# Substitutions in a minibinder for a DapH/DapD/GlmU-related protein

The target is a DapH/DapD/GlmU-related protein, or possibly one domain of it: MLRKNPTGHMPVVSENAFVDPTAIICGKVVIEDNVFIGFNSVVFDTVIGKGCVIRHNCVIDGLDLPNDFHVPPMTNIGADFDLNSISKVPPKYSAFSESVVSANHTLVQGYRRIANEL

The starting binder has 91 residues: GLKSLLEKIKKKMDKFKEINEDYAYYFLSFLEYNKNLLKKYFVEKKVVKLFIDAVKAMIKKIKKIDPDDEEVVEFFEEIIEIMEEYLEKLN

A model of the two together, with the target as the first chain:
Amino acid sequence: MLRKNPTGHMPVVSENAFVDPTAIICGKVVIEDNVFIGFNSVVFDTVIGKGCVIRHNCVIDGLDLPNDFHVPPMTNIGADFDLNSISKVPPKYSAFSESVVSANHTLVQGYRRIANEL
Amino acid sequence: GLKSLLEKIKKKMDKFKEINEDYAYYFLSFLEYNKNLLKKYFVEKKVVKLFIDAVKAMIKKIKKIDPDDEEVVEFFEEIIEIMEEYLEKLN
């Protein structure tokens, strides 16, 4: 769910990102290509770099994430968070995540065509 | 029918999480993203075919990046078989 922050900023989300419907993306947020955001995660006022994987039940608020970070489940990332405490996405799982994002995008487009014909 | 299909997939997902938690997480997330489509439209042959094709694309990628992980490949091949059997029995 995309929401404006109190100052009226709206998130910008790449069409090549996976954002679970239960996730809340609020305010001045940029979600770049091949980002994967899992269940019940919340992202406030931050830039999520290309290829990042945000696992479930995370809160990301006020610290931009460089590319390819893996945020483990139930992680709270604020401005003081030490990025050295988390790891990068292994290349093979990054490649698979891209295929899931691509497959989902194709499925959604195909479903919309079928729904219009019904 | 559809309830039986979903129960079979859920049972395999529970086992798959123990085999490879990372692949299981991405596939589970994909299923959850599409759960309303499954519940509402998975009685339509065109929708079932489209979903099978999406899963086939995933397994094609796995075979390129992780060809020696037989358990992961077998899991996705079994999922495809279950869905193709379901598709064949639709009128």
């Amino acid at each position: 769910m995309l929401r404006k922050n109190p100052t009226g900023h709206m998130p910008v989300v790449s069409e090549n990102a996976f954002v679970d419907p239960t996730a809340i993306i609020c305010g001045k947020v940029v979600i770049e290509d091949n980002v994967f955001i899992g269940f019940n995660s919340v992202v406030f006022d931050t830039v999520i770099g290309k290829g990042c994987v945000i696992r479930h039940n995370c809160v990301i608020d006020g610290l931009d994430l460089p590319n390819d970070f893996h945020v483990p489940p139930m992680t709270n990332i604020g401005a003081d968070f030490d990025l050295n405490s988390i790891s990068k996405v292994p290349p093979k799982y990054s490649a698979f995540s891209e295929s899931v994002v691509s497959a989902n995008h194709t499925l959604v487009q195909g479903y919309r065509r079928i729904a219009n014909e019904l | 029918g559809l309830k039986s299909l979903l129960e079979k997939i859920k049972k395999k997902m529970d086992k798959f999480k123990e085999i490879n938690e990372d692949y299981a997480y991405y596939f589970l997330s994909f299923l959850e993203y599409n759960k309303n489509l499954l519940k509402k439209y998975f009685v339509e042959k065109k929708v079932v075919k489209l979903f099978i094709d999406a899963v086939k694309a995933m397994i094609k990628k796995i075979k390129k990046i992780d060809p020696d992980d037989e358990e992961v490949v077998e899991f996705f091949e079994e999922i495809i078989e279950i869905m193709e059997e379901y598709l064949e029995k639709l009128n």

The site combines a helical stretch of the target, running through Y93, F96, V100, L107 and I114, with loop residues such as F18, F36, F39 and R55. The binder meets it mainly with its second and third helices. All structures and binding effects here are model predictions, not laboratory findings.

Each candidate makes one substitution in the template, meaning the best design so far, and is compared with it.

## Y26→I

Binder Y26 lies in helix 2 against target F36, V53, F96 and S97. Can isoleucine take its place?

Predicted affinity is far lower, and the complex cannot be modelled reliably. A short, branched side chain probably fails to span a pocket that the ring fills.

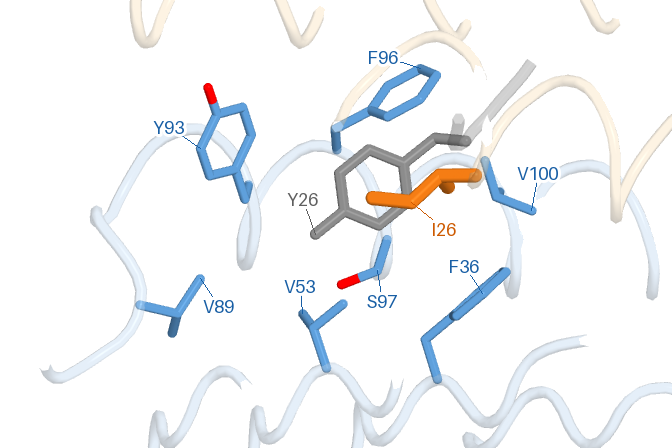
Y26→I near target F36, V53, F96 and S97, with the old side chain gray, the new one orange and target residues blue. In every panel, a dashed line is a polar contact in that particular model; the discussion ignores those that don't recur across predictions.

## S29→R

What happens when arginine replaces S29, a helix 2 residue touching target F18 and F36?

The predicted effect is strongly negative, with no dependable binding arrangement. The space beside these two rings likely has little room for a long, charged side chain.

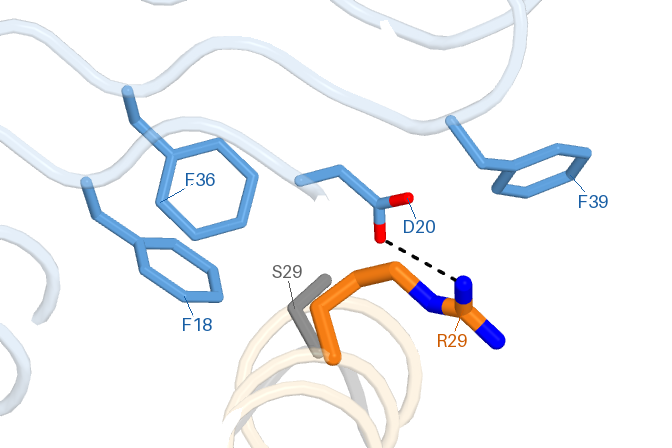
S29→R with target F18, D20, F36 and F39.

## Y25→F

Binder Y25, also in helix 2, rests against target F36, F39 and R55. What does removing its hydroxyl do?

This candidate is expected to be a stronger binder and becomes the template. F25 keeps F36 and R55 but loses F39, while binder L50 gains target I114. The ring may be what counts, with the hydroxyl a burden in a partly buried spot.

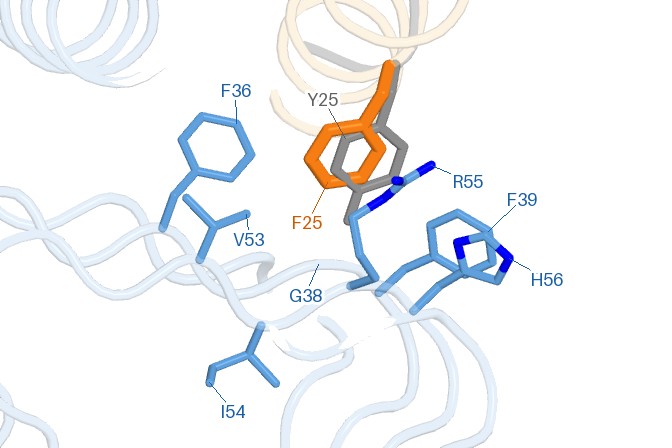
Y25→F with target F36, F39, R55 and H56.

## M58→D

In helix 3, M58 contacts target F96 and V100. How does aspartate fare there?

It is far inferior by the score, and the binder's placement becomes uncertain. Burying a carboxylate against nonpolar residues probably costs hydration with nothing in return.

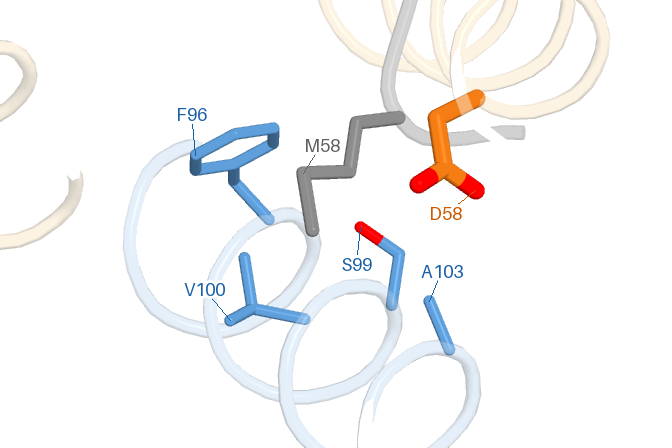
M58→D laid onto the template's pose, with target F96, S99, V100 and A103.

## N34→Q

N34 in helix 2 hydrogen-bonds to target N104 and Y111. Does a longer amide change anything?

Predicted affinity is lower. Yet Q34 keeps both bonds and adds close contact with target L107 and Y111. Elsewhere, binder Y26 gains target Y93, F30 gains A103 and Y33 loses V108. These contacts do not explain the decline.

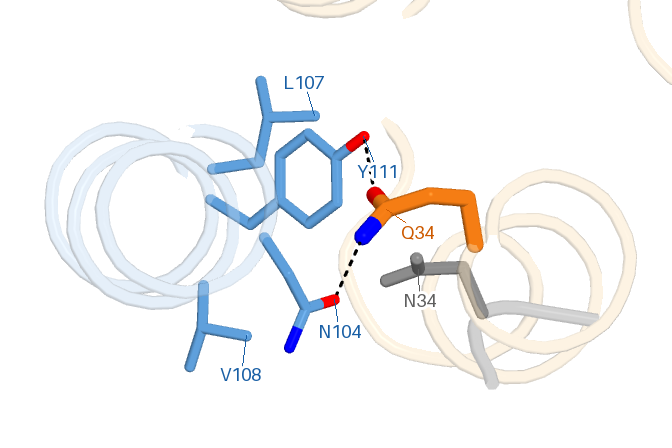
N34→Q with target N104, L107, V108 and Y111.

## E44→D

The binder's loop residue E44 touches target L118. What if it is shortened to aspartate?

The prediction is essentially unchanged, so the template stays. D44 only grazes target I114 and L118, and binder Y33 loses target V108. This peripheral position seems to contribute little.

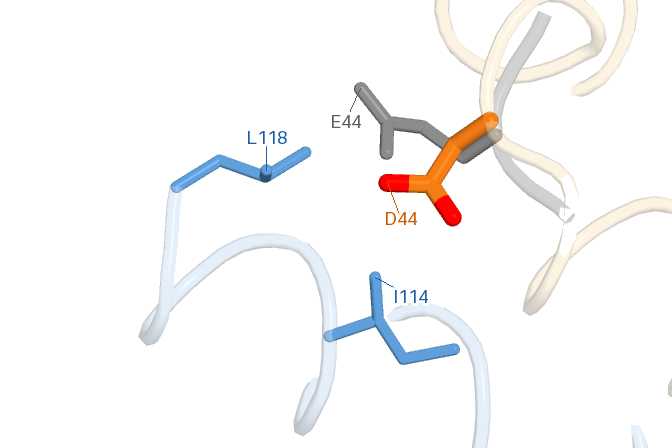
E44→D with target I114 and L118.

## F25→L

Binder F25 sits against target F36 and R55. Is leucine an equivalent?

The candidate is expected to be a much weaker binder, and no trustworthy complex emerges. Hydrophobicity alone appears insufficient: a flat ring can probably lie against the phenyl and guanidinium groups as leucine cannot.

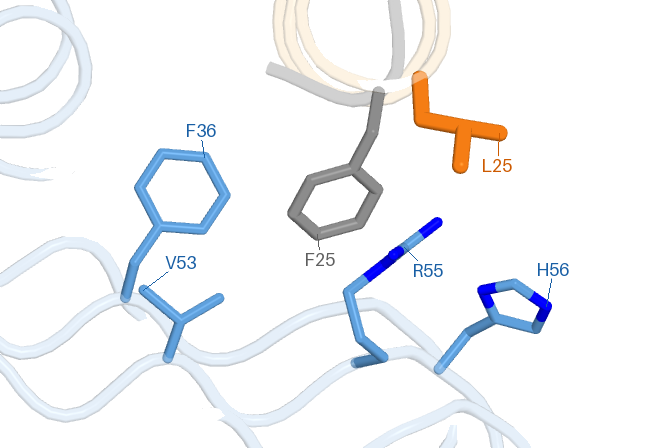
F25→L laid onto the template's pose, with target F36, V53, R55 and H56.

## Y23→W

Y23 in helix 2 meets target Y93 and F96. How does a larger aromatic do?

The predicted effect is sharply negative, leaving the binding mode unresolved. The bulkier indole may not fit beside the two target rings, or the tyrosine hydroxyl may be missed.

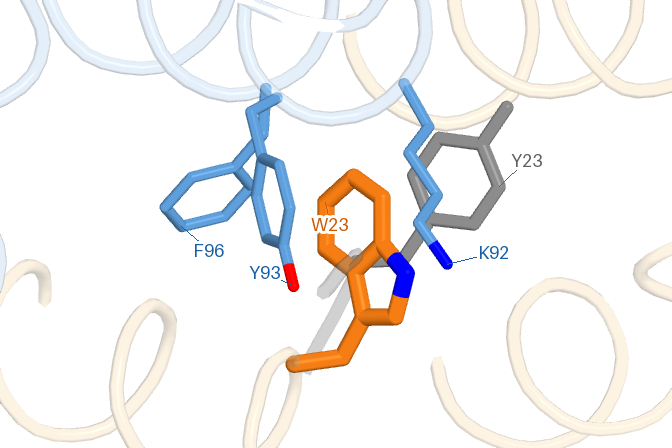
Y23→W with target K92, Y93 and F96.

## M58→Q

Can glutamine, uncharged and close to methionine in length, replace binder M58 against target F96 and V100?

Predicted affinity is much lower, and the model cannot settle on a placement. Together with aspartate, this suggests that the patch disfavors polar groups, charged or not.

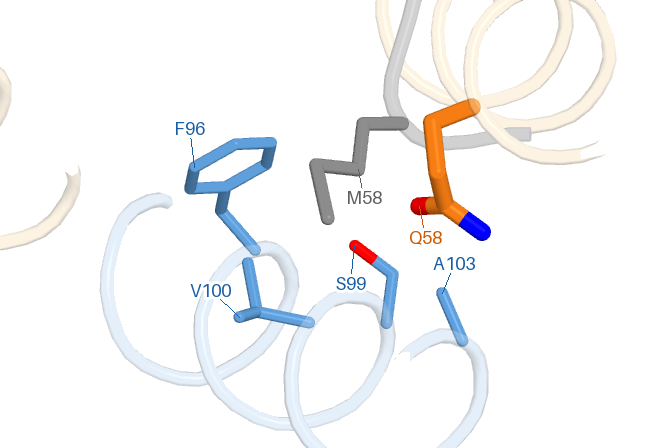
M58→Q laid onto the template's pose, with target F96, S99, V100 and A103.

## F30→I

From helix 2, F30 covers target V100, N104 and L107. What does isoleucine make of this surface?

By the score it is greatly inferior, and its docking is unreliable. The smaller side chain likely leaves part of the target helix uncovered.

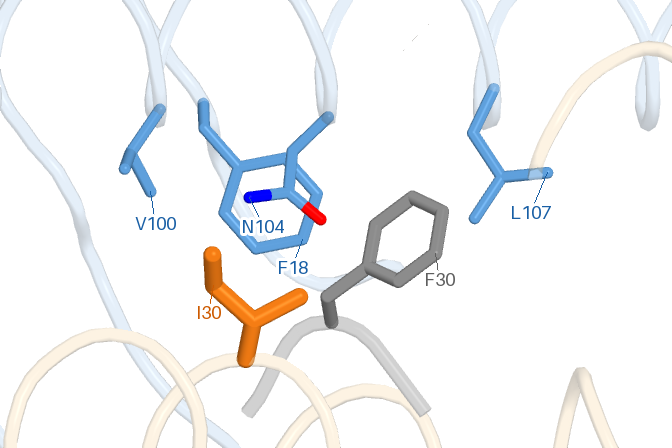
F30→I with target F18, V100, N104 and L107.

## F30→L

Leucine branches farther from the backbone and generally suits helices better. Can it stand in for binder F30 against target V100, N104 and L107?

A much weaker binder is expected, again without a credible pose. The two aliphatic results point to a need for the ring's size and shape.

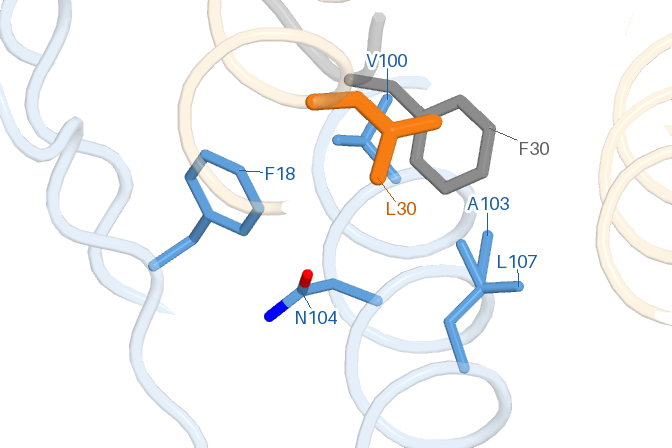
F30→L with target F18, V100, A103, N104 and L107.

## A24→S

A24 in helix 2 has no lasting contact with the target. Does serine make a difference?

The predicted effect is positive, and S24 joins F25 in the template. Serine makes no steady target contact either, and binder Y33 loses target V108. The contacts leave the gain unexplained.

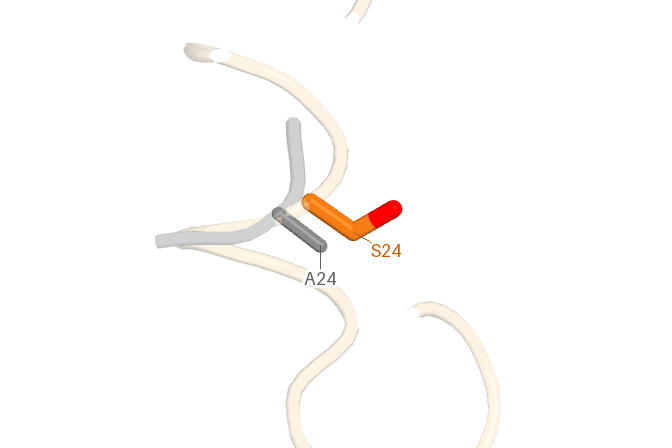
A24→S, with no target residue near enough to draw.

## M58→D, with S24 present

Binder M58 still touches target F96 and V100. How does aspartate behave in the updated template?

Once more, predicted affinity is far lower and no clear complex forms in the model. The likely cost of burying a charge remains.

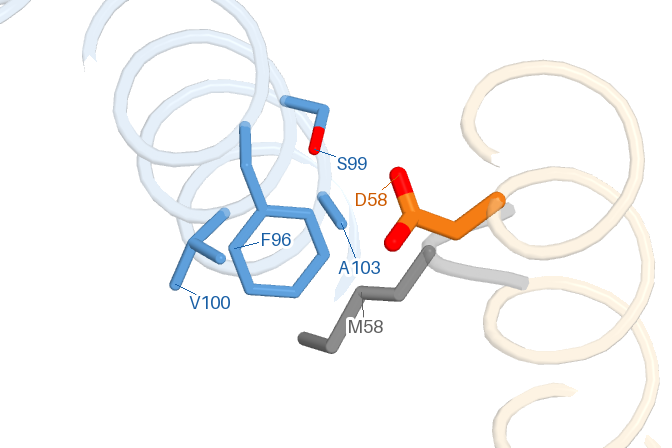
M58→D laid onto the template's pose, with target F96, S99, V100 and A103.

## V47→K

V47 in helix 3 leans on target I114. What follows from putting lysine there?

The predicted effect is heavily negative, and the binder's position is left in doubt. A long, charged side chain probably disrupts a compact hydrophobic contact.

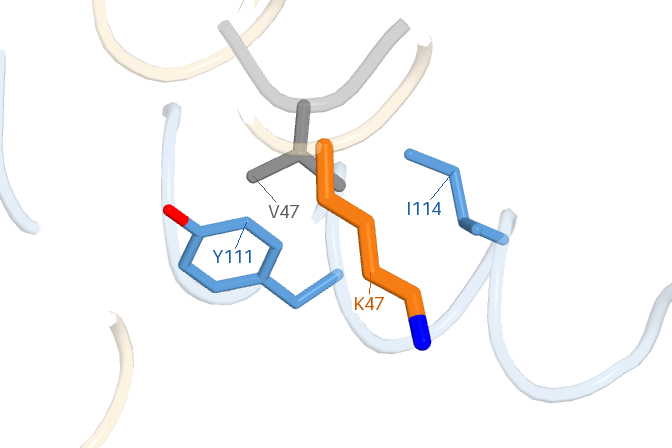
V47→K with target Y111 and I114.

## F25→S

In this template, binder F25 contacts target F36, G38 and R55. What can a small polar residue offer?

The candidate is far inferior by the score. S25 hydrogen-bonds to target R55 but gives up the ring's contacts. Binder D22 and Y26 now touch R55, and D22 hydrogen-bonds to target Y93, while binder E21 loses its salt bridge to R55. As with leucine, the missing ring is the likely cause.

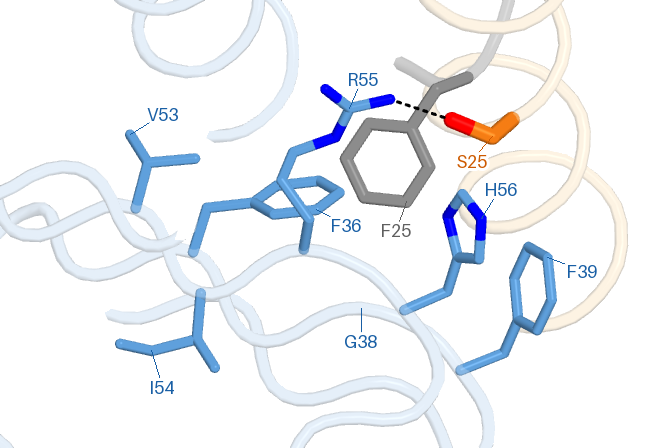
F25→S with target F36, G38, F39 and R55.

## D66→N

The binder's loop residue D66 forms a salt bridge with target K92. What happens without its charge?

Predicted affinity is lower. N66 still touches K92, but the salt bridge passes to binder D69. Binder I65 loses target F96, while F30 gains V100 and M58 gains A103. The charge pair probably works best from position 66.

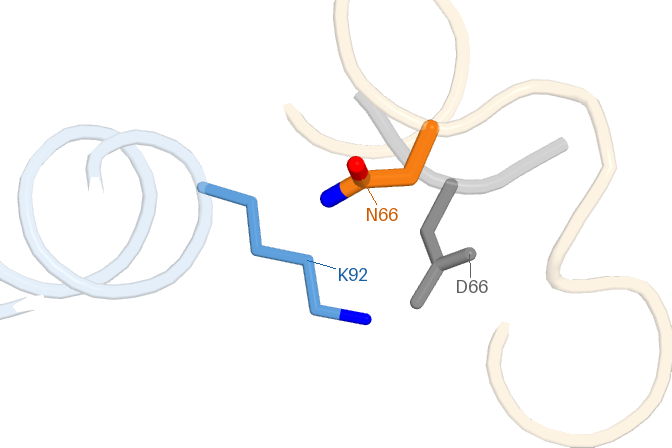
D66→N with target K92.

## D22→E

D22, early in helix 2, touches target Y93. What does one more methylene do?

This candidate is expected to be a stronger binder, and E22 enters the template. It retains Y93, lies against target R55 in a salt bridge and hydrogen-bonds to target H70. Binder F25 also gains target F39 and H56, and N20 gains close contact with Y93. The extra length likely brings the carboxylate within reach of its new partners.

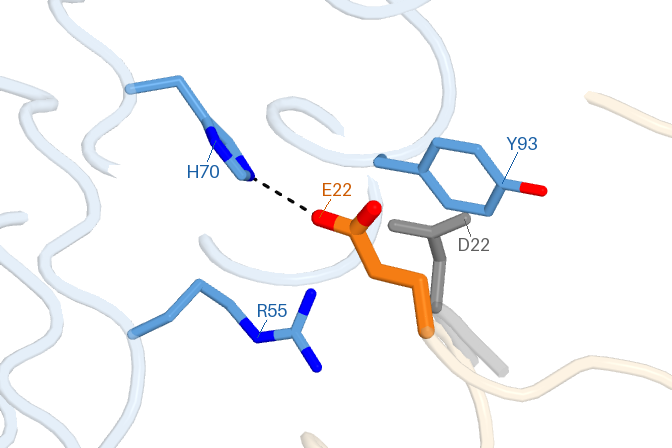
D22→E with target R55, H70 and Y93.

## E44→L

Binder E44 now only brushes target L118. Does a hydrophobic residue matter here?

Predicted affinity is about level, and the template keeps E44. L44 does make fuller contact with L118, but this edge again seems to count for little.

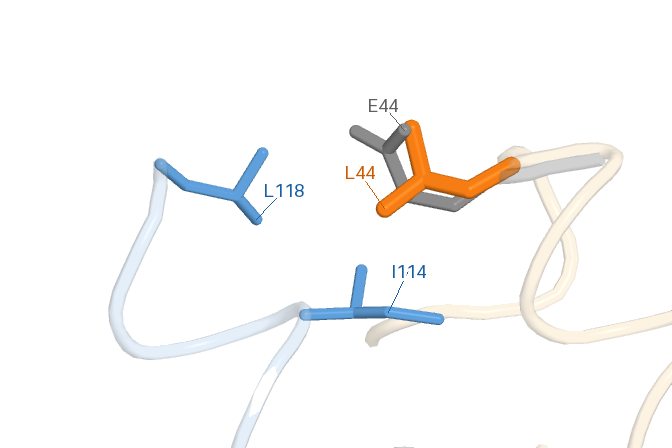
E44→L with target I114 and L118.

## F51→L

F51 in helix 3 contacts target L107. How does leucine compare?

The predicted effect is strongly negative. L51 still touches L107, and binder N34 and L38 gain contacts with target Y111, including a hydrogen bond from N34, but V47 loses target I114. The ring may help hold helix 3 in place, though the contacts scarcely account for so large a drop.

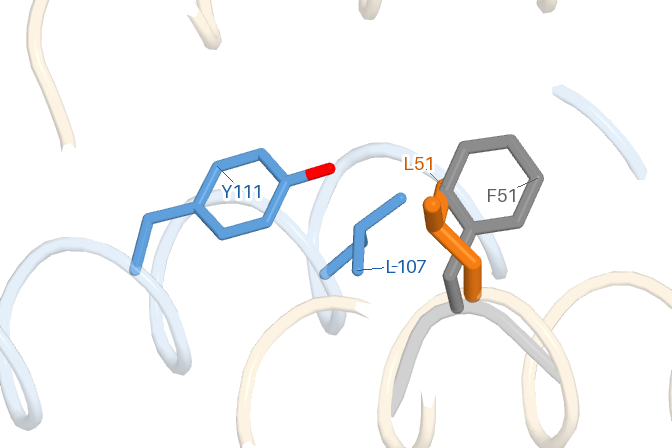
F51→L with target L107 and Y111.

## The final design

The best design carries Y25→F, A24→S and D22→E. It is far superior to the start by the score, and its interface is modelled with confidence.

Its sequence is: GLKSLLEKIKKKMDKFKEINEEYSFYFLSFLEYNKNLLKKYFVEKKVVKLFIDAVKAMIKKIKKIDPDDEEVVEFFEEIIEIMEEYLEKLN

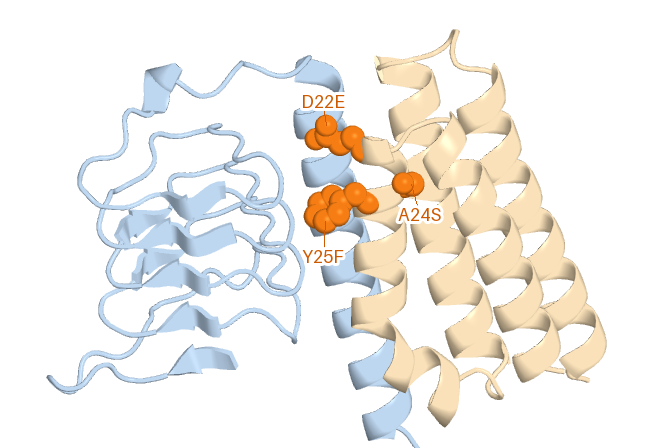
The final complex, with the target pale blue, the binder pale orange and the side chains that differ from the start as orange spheres.

## What this target wants from a binder

The predictions favor an aromatic face on binder helix 2: Y23 against target Y93 and F96, F25 against F36 and R55, Y26 between F36 and F96, and F30 over V100 and L107. Aliphatic replacements at 25, 26 and 30 are strongly disfavored, as is tryptophan at 23. Between these rings, small S29 is preferred to arginine.

On helix 3, they favor nonpolar side chains: V47 at target I114, F51 at L107, and M58 at F96 and V100. Lysine at 47, leucine at 51 and polar groups at 58 are best avoided.

Among polar positions, the predictions favor glutamate at binder 22 for target R55 and H70, aspartate at 66 for target K92, and asparagine over glutamine at 34 for target N104. Serine is preferred at 24 for reasons that remain unclear, while position 44 accepts glutamate, aspartate or leucine about equally.